Designing an antibody against an Oceanotoga CxxC protein

How does a binder cover greasy side chains when glutamates and lysines lie right beside them? Burying the former usually pays, while burying a charge without a partner is costly. That is the problem at this largely looped site on a CxxC motif-containing protein from Oceanotoga. Every structure and binding change here is a computational prediction, not an observation.

Target: MVKLTCIVCPNSCELNIEKEKNEYIITGNKCKRGYYFALNELKDPRRTICTTIKTIFKDKPRLSVKTNSEVPKNKIFEIMQNINKFILKEKIEPGSIVLKNVCNTGVDIITTDEIE

Starting antibody Fv: VH: EVQLVESGGNLVQPGGSLRLSCEVSGFTISKVQMSWVRQAPGQGLEWLSIILRKGEIYYAESVKDRFTISRPDSKNTLYLQMNSLRAEDTGTYFCARSETVVTYAMDVWGQGTTVTVSS VL: DIQMTQSPSSLSASVGDRVTITCQASQDVIIQLNWYQQKPGKAPKLLIYGADMLHTGVSSKFSGSGSGTHFTLTISSLQPEDIATYYCQQSYDLPSSFGGGTKVEIK

Predicted complex (target, then binder):
């Protein structure tokens, strides 16, 4: 049994999920949206990544970056490895694109801070 | 649609000058890095110059002090001023965009403009 | 300056063959190496960035590998539309530099 807290509405239902014969049985939801939230979380968990990238600048050796959308949870490690391979070598503003379509997710890595 | 269009290529005598233009559409030129790359007839690619997002400029040693890259803020156009031209400057000149701040991979290119330096 | 040496300078292969092109840097560029395809009379086209990252819209028959000073571009099954010259580019330092190119032809 897996337990999740539904985040779709203010009720914050405690959802219970059991697997039987390659099917998922979801209980505890008060509405259909809670059912589909639980199902979707099991089948395709997604997360936003917030991390840092190396820079050549002594006064700011690491700069904050994030994914501009959610990515599959099973790709987080690979995406982190790819970010860590690079070094930022120029001055930038927030929202600058670091990598595009990272690990073939359709998602970009962007800066969330600046170097002036 | 993202597009780069070079112009200004011509026949010039050695010692002459030319200004190349690269008109940009579909993005703001100051939000990316912009490069000039040339290719002599039958030869490989030669990187010439880049202007970074914040205006820092680099040149290949072969063109340093003779070529000047610029992008006036109001025009969304990249320029390459070429002075003291030599026969070895003959070739096709491409402008190119790099959008990501760590790879400098040139993902969009113009079709090029041809410069011939000959007596 | 970082010198880039590409090999071979040209090659001929049969349709369906696996083709491998190499690029050697004169000093460590970590993974900051990009690959381009240029068809005759056309502008170059980006294939691979950061040694092994496929550019959006590029066929997965192209793959890159390597780090440090030795890099490869692989075409898994050569087709007539892949006839082109291929270039590597280091982007570790500015000024950047290209390899000399590899001309790929079909026998």
């Amino acid at each position: 049994m897996v337990k999740l807290t539904c985040i779709v509405c203010p009720n914050s239902c405690e959802l219970n999920i059991e697997k039987e014969k390659n099917e998922y049985i979801i209980t505890g939801n008060k509405c259909k949206r809670g059912y589909y939230f639980a199902l979707n979380e099991l089948k395709d968990p997604r997360r936003t990544i917030c991390t840092t990238i190396k820079t050549i600048f002594k006064d700011k050796p690491r700069l904050s970056v994030k994914t501009n959308s959610e990515v599959p949870k099973n790709k987080i490690f690979e995406i982190m490895q790819n970010i860590n391979k690079f070094i930022l070598k120029e001055k930038i503003e927030p929202g600058s694109i670091v990598l595009k379509n990272v690990c073939n997710t359709g998602v970009d890595i962007i800066t969330t801070d600046e170097i002036e | 649609e993202v597009q780069l269009v070079e112009s200004g290529g011509n026949l010039v005598q050695p010692g002459g000058s030319l200004r190349l233009s690269c008109e940009v559409s579909g993005f703001t030129i100051s939000k990316v890095q912009m490069s000039w790359v040339r290719q002599a007839p039958g030869q490989g690619l030669e990187w010439l110059s880049i202007i970074l997002r914040k205006g820092e400029i680099y040149y290949a040693e072969s063109v340093k002090d003779r070529f000047t890259i610029s992008r006036p803020d109001s025009k969304n156009t990249l320029y390459l001023q070429m002075n003291s031209l030599r026969a070895e400057d003959t070739g096709t000149y491409f402008c190119a965009r790099s959008e990501t701040v760590v790879t400098y991979a040139m993902d969009v290119w113009g079709q090029g403009t041809t410069v011939t330096v000959s007596s | 300056d970082i010198q880039m040496t590409q090999s071979p300078s040209s090659l001929s292969a049969s349709v369906g063959d696996r083709v491998t092109i190499t690029c050697q840097a004169s000093q460590d560029v970590i993974i900051q190496l990009n690959w381009y395809q240029q068809k005759p009379g056309k502008a170059p086209k980006l294939l691979i960035y950061g040694a092994d990252m496929l550019h959006t819209g590029v066929s997965s028959k192209f793959s890159g590998s390597g780090s440090g000073t030795h890099f490869t571009l692989t075409i898994s099954s050569l087709q007539p539309e892949d006839i082109a010259t291929y270039y590597c580019q280091q982007s570790y330092d500015l000024p950047s530099s290209f390899g000399g190119g590899t001309k790929v032809e079909i026998k």

Numbering is sequential along each chain. Antibody residues are marked heavy or light, and all others belong to the target. The baseline is the best design so far.

Round 1 changes light glycine 50 to tyrosine, in CDR-L2, where the glycine grazes Phe86. Can this variant out-bind the baseline?

Result: No, it is predicted to fall far short. The tyrosine packs against Phe86, but heavy Thr103 and light Gln32 lose that contact, suggesting that the new ring crowds them out.

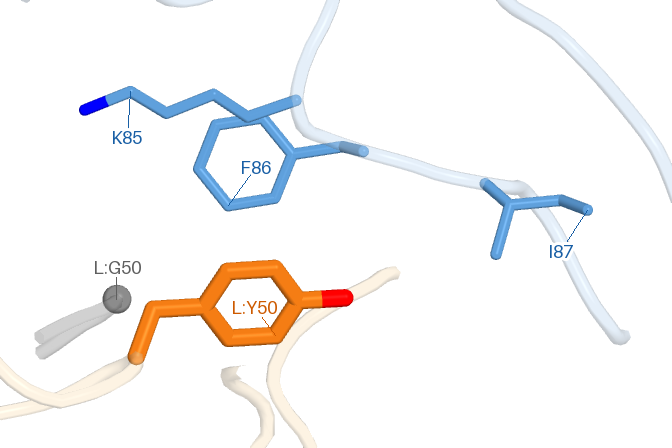
Light glycine 50 to tyrosine near Phe86, with the old residue gray, the new orange and the target blue. The close-ups each come from a single predicted structure, whose polar contacts are dashed; the text counts only contacts that most of the models share.

Round 2 changes heavy leucine 52 to arginine, heavy lysine 54 to arginine and heavy valine 101 to proline. The leucine touches Glu90, the lysine pairs with Glu93, and the valine lies against Leu88, Ile92 and Val98 while bonding backbone to backbone with Ile97. Claim: this variant binds better. Agree or disagree?

Result: Disagree; predicted binding is far worse. The arginines form salt bridges with Glu90 and Glu93, but proline, lacking an amide hydrogen, loses the Ile97 bond. That may contribute, though no substitution is tested alone.

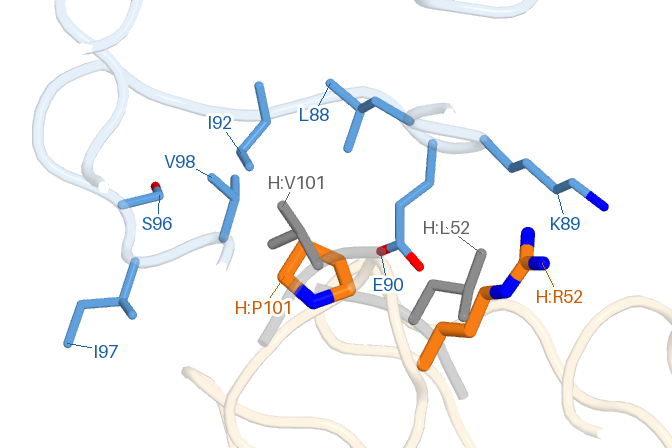
Heavy valine 101 to proline and leucine 52 to arginine, near Glu90 and Ile97.

Round 3 changes heavy arginine 53 to glutamine, in CDR-H2. The arginine forms a salt bridge with Glu93 and a hydrogen bond with Ser96. Could this tighten the hold?

Result: Yes, the modelled hold is tighter, and this becomes the baseline. Glutamine keeps the Ser96 bond, packs against Ile92 and bonds to the backbone of Glu93, while its own backbone bonds to Glu90. This close-fitting network apparently outweighs the lost salt bridge.

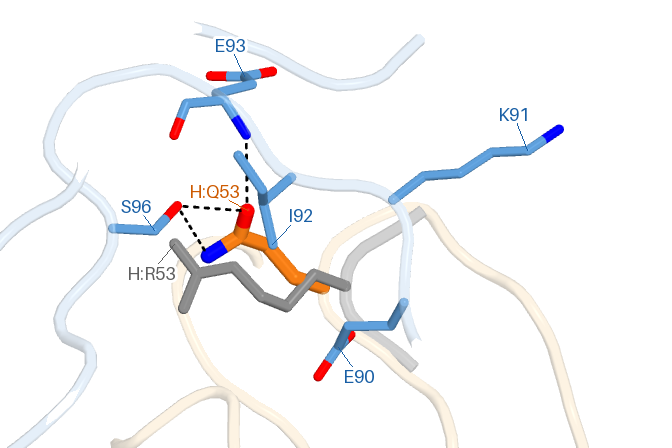
Heavy arginine 53 to glutamine, near Glu90, Glu93 and Ser96.

Round 4 changes heavy leucine 52 to isoleucine, heavy lysine 54 to histidine and light tyrosine 49 to arginine. The originals respectively touch Glu90, lie along Lys91 through Glu93, and brush Leu99 and Lys100. How does the affinity compare?

Result: It is predicted to fall far below the baseline. The arginine bonds to the backbone of Lys100, but the histidine retains only Lys91, and heavy Gln53 loses its Glu90 and Glu93 bonds. The combination seems to unsettle CDR-H2.

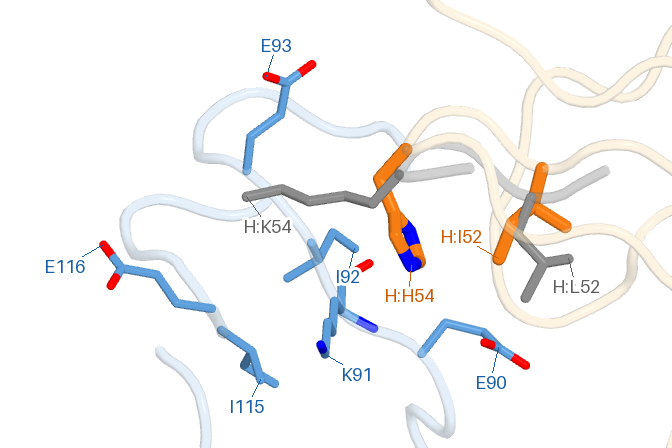
Heavy lysine 54 to histidine and leucine 52 to isoleucine, near Glu90 and Lys91.

Round 5 changes heavy isoleucine 57 to lysine, at a CDR-H2 position with no steady target contact. Does the variant hold on more tightly?

Result: Seemingly not; its computed grip stays similar. The lysine finds no lasting partner either.

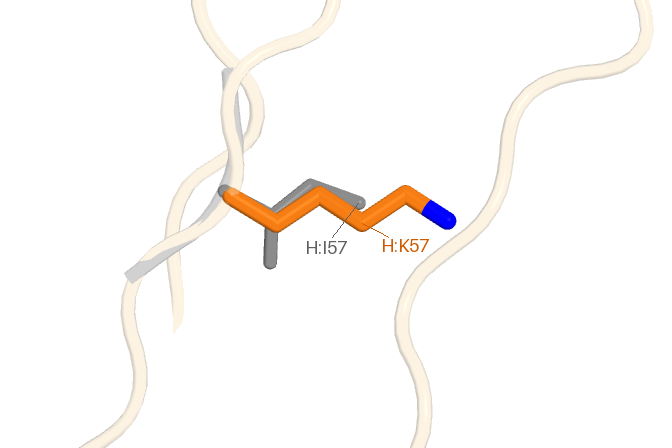
Heavy isoleucine 57 to lysine, with no target residue close enough to draw.

Round 6 changes heavy leucine 52 to aspartate, light threonine 56 to valine and light tyrosine 92 to leucine. The leucine rests on Glu90, the threonine hydrogen-bonds to Asn101, and the tyrosine's backbone bonds to Lys89. Does this make a better binder?

Result: No, a far worse one by prediction. The Lys89 bond survives and valine packs against Asn101, but aspartate puts negative charge beside Glu90, and heavy Gln53 loses two bonds. Repulsion is a plausible contributor.

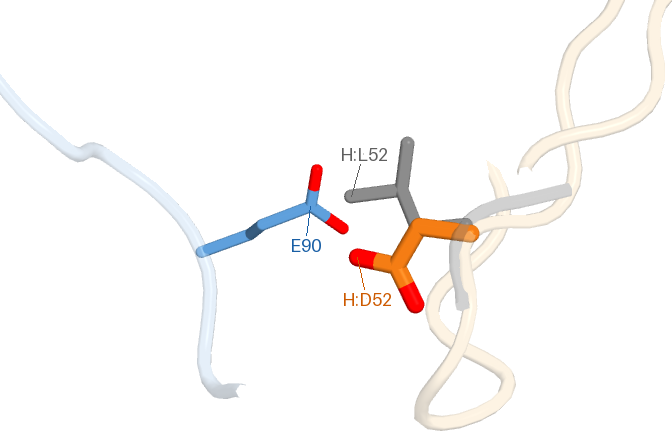
Heavy leucine 52 to aspartate, beside Glu90.

Round 7 again changes heavy leucine 52 to aspartate and light threonine 56 to valine, at the Glu90 and Asn101 contacts. It also changes heavy valine 101 to isoleucine, amid Leu88, Ile92 and Val98. Can this variant out-bind the baseline?

Result: No, it is predicted to fall far short. Its placement on the target is too uncertain for contacts to explain why.

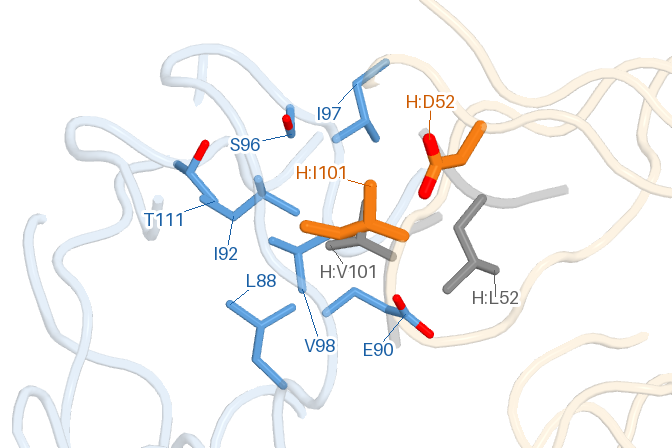
Heavy valine 101 to isoleucine and leucine 52 to aspartate, near Leu88, Glu90 and Val98.

Round 8 changes light tyrosine 49 to tryptophan, at a framework position skimming Leu99 and Lys100. Claim: this variant binds better. Agree or disagree?

Result: Disagree; predicted binding is about equal. Tryptophan packs against Phe86 and Leu99 while light Met53 loses Phe86, perhaps an even trade.

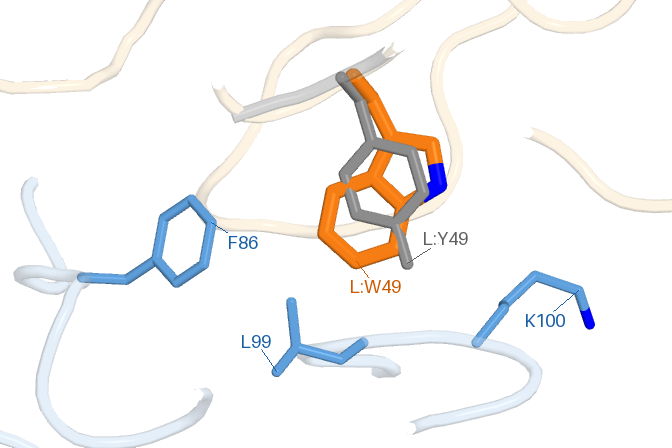
Light tyrosine 49 to tryptophan, near Phe86, Leu99 and Lys100.

Round 9 changes heavy valine 102 to isoleucine, in CDR-H3, where the valine nestles against Phe86, Leu88 and Val98. Could this tighten the hold?

Result: No, the modelled hold is far looser. Isoleucine touches the same residues, while heavy Tyr104 stops packing against Glu90. The contacts hardly explain so large a loss, but the space may be too snug for another carbon.

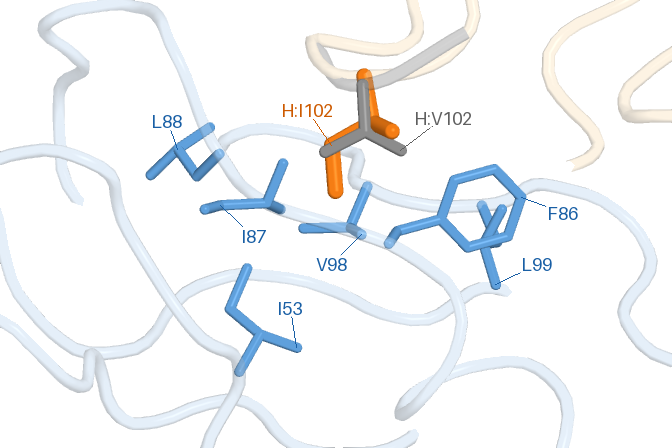
Heavy valine 102 to isoleucine, near Phe86, Leu88 and Val98.

Round 10 changes light threonine 56 to asparagine, at the CDR-L2 hydrogen bond to Asn101. How does the affinity compare?

Result: It closely matches the baseline in the prediction. Asparagine only grazes Asn101, so that bond appears dispensable.

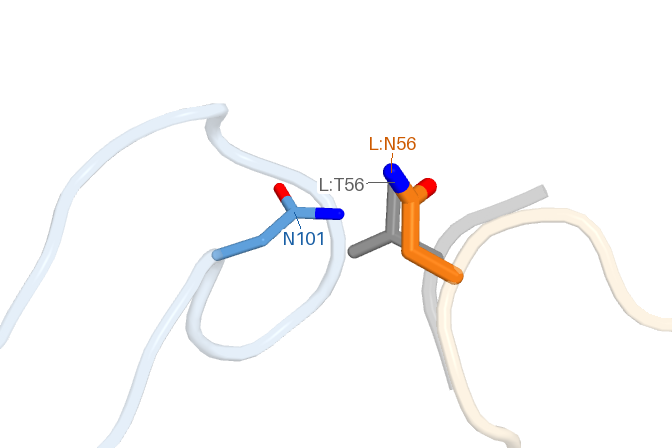
Light threonine 56 to asparagine, beside Asn101.

Round 11 changes heavy tyrosine 104 to asparagine, light glycine 50 to phenylalanine and light aspartate 52 to tyrosine. The originals respectively bond to Glu90, graze Phe86 and pair with Lys85. Does the variant hold on more tightly?

Result: Seemingly not; its computed grip loosens. Asparagine scarcely reaches Glu90, and the new tyrosine replaces a salt bridge with hydrogen bonds to Asn82 and Lys85. Phenylalanine meets Phe86 while three neighbors lose it, which may echo the crowding in round 1.

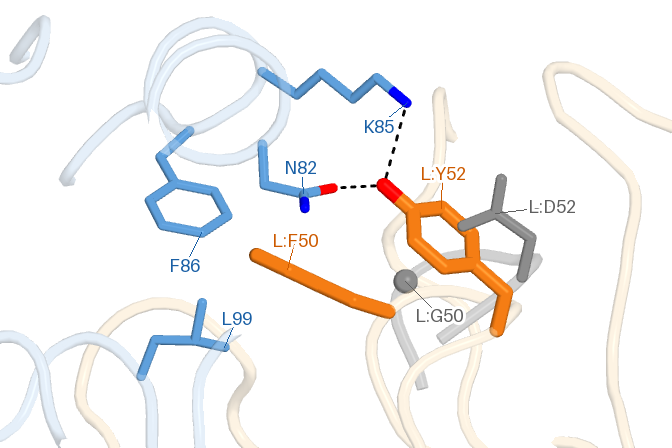
Light aspartate 52 to tyrosine and glycine 50 to phenylalanine, near Asn82, Lys85 and Phe86.

Round 12 changes heavy threonine 100 to serine, heavy alanine 105 to glutamate and light glutamine 32 to tyrosine. The threonine lies along Val98 through Lys100, the alanine has no steady contact, and the glutamine touches Phe86. Does this make a better binder?

Result: Yes, by prediction it does, and all three join the baseline. Serine bonds to the backbone of Val98, and tyrosine to that of Ile87 while still covering Phe86. Glutamate only brushes Lys100, which gains a salt bridge with heavy Asp107 but also sits near positive heavy Arg97. The new bonds probably help, though credit cannot be divided.

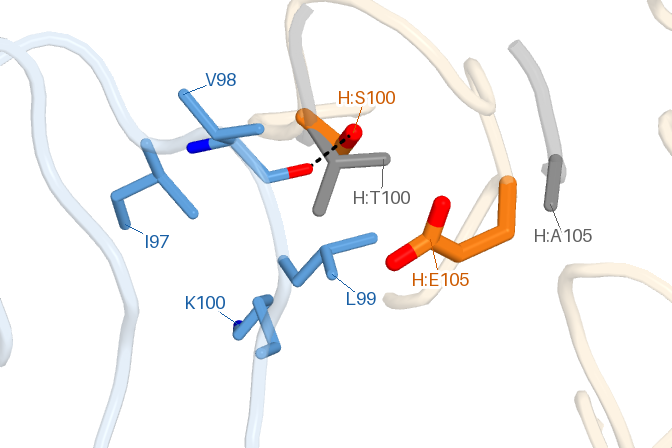
Heavy threonine 100 to serine and alanine 105 to glutamate, near Val98 and Lys100.

Round 13 changes light leucine 33 to valine, at a CDR-L1 position without steady target contact. Can this variant out-bind the baseline?

Result: No, the prediction is a tie. Valine likewise stays out of the interface.

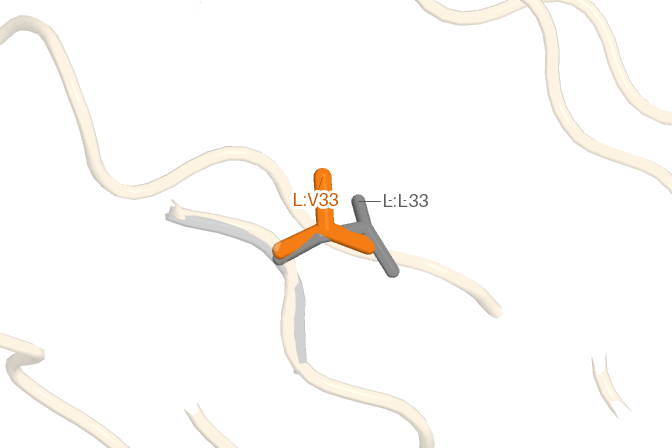
Light leucine 33 to valine, with no target residue close enough to draw.

Round 14 changes heavy glutamate 99 to histidine, heavy valine 102 to tyrosine and light isoleucine 31 to threonine. The glutamate pairs with Lys100, the valine meets Phe86, Leu88 and Val98, and the isoleucine touches Lys85 and Phe86. Claim: this variant binds better. Agree or disagree?

Result: Disagree; predicted binding is far worse. Tyrosine reaches further, to residues including Ile53 and Ile83, but histidine loses the salt bridge and threonine loses Lys85. Those losses, or excess bulk at heavy 102, could be responsible.

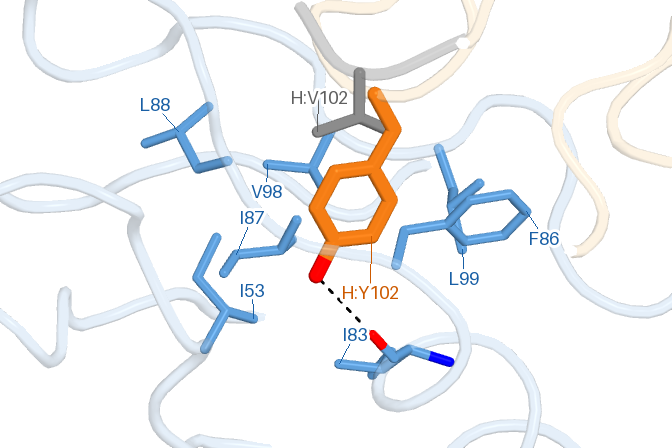
Heavy valine 102 to tyrosine, near Ile53, Ile83, Phe86 and Leu88.

Round 15 changes heavy tyrosine 58 to histidine, at a CDR-H2 position lacking steady target contact. Could this tighten the hold?

Result: No, the modelled hold stays similar. Histidine makes no lasting contact either.

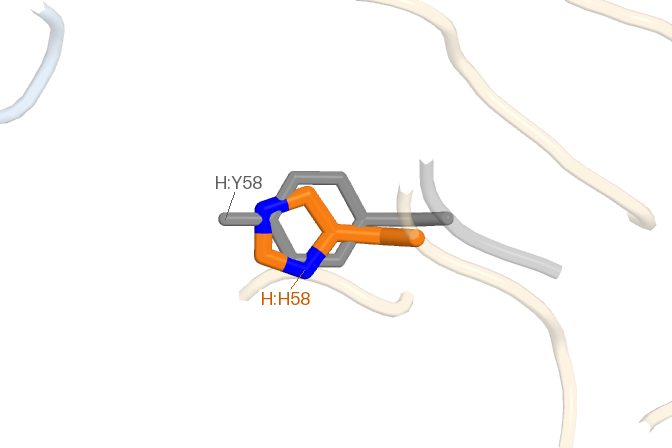
Heavy tyrosine 58 to histidine, with no target residue close enough to draw.

The best design carries the substitutions of rounds 3 and 12. It is predicted to bind far better than the start, with a confidently modelled interface.

Final design: VH: EVQLVESGGNLVQPGGSLRLSCEVSGFTISKVQMSWVRQAPGQGLEWLSIILQKGEIYYAESVKDRFTISRPDSKNTLYLQMNSLRAEDTGTYFCARSESVVTYEMDVWGQGTTVTVSS VL: DIQMTQSPSSLSASVGDRVTITCQASQDVIIYLNWYQQKPGKAPKLLIYGADMLHTGVSSKFSGSGSGTHFTLTISSLQPEDIATYYCQQSYDLPSSFGGGTKVEIK

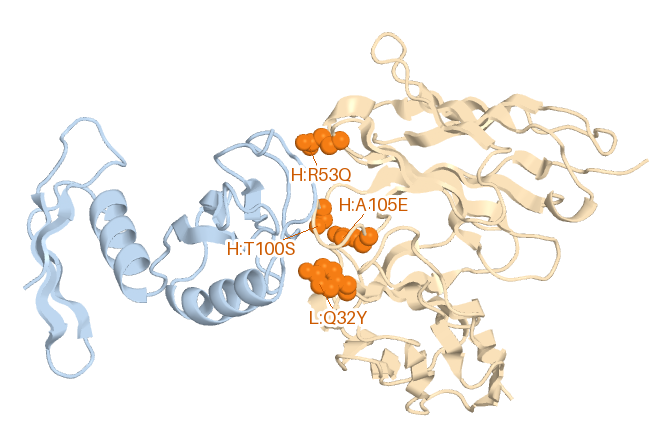
The final complex, with the target pale blue, the antibody pale orange and changed side chains as orange spheres.

What does this target want? The predictions favor compact valines at heavy 101 and 102 against Leu88 and Val98, with the backbone bond to Ile97 intact. They favor glutamine at heavy 53 and, as a set, heavy Ser100, heavy Glu105 and light Tyr32; the glutamine, serine and tyrosine all bond to target backbone. The best design also meets Lys100 with heavy Glu99 and Asp107, Glu93 with heavy Lys31, and Glu90 with heavy Leu52 and Tyr104.

The predictions disfavor rings at light 50 and larger side chains at heavy 102. Less certainly, since these come only in combinations, they disfavor replacing heavy Leu52, especially with an acid, and proline at heavy 101. Single substitutions away from the interface offer little, and extra contacts alone do not promise tighter predicted binding.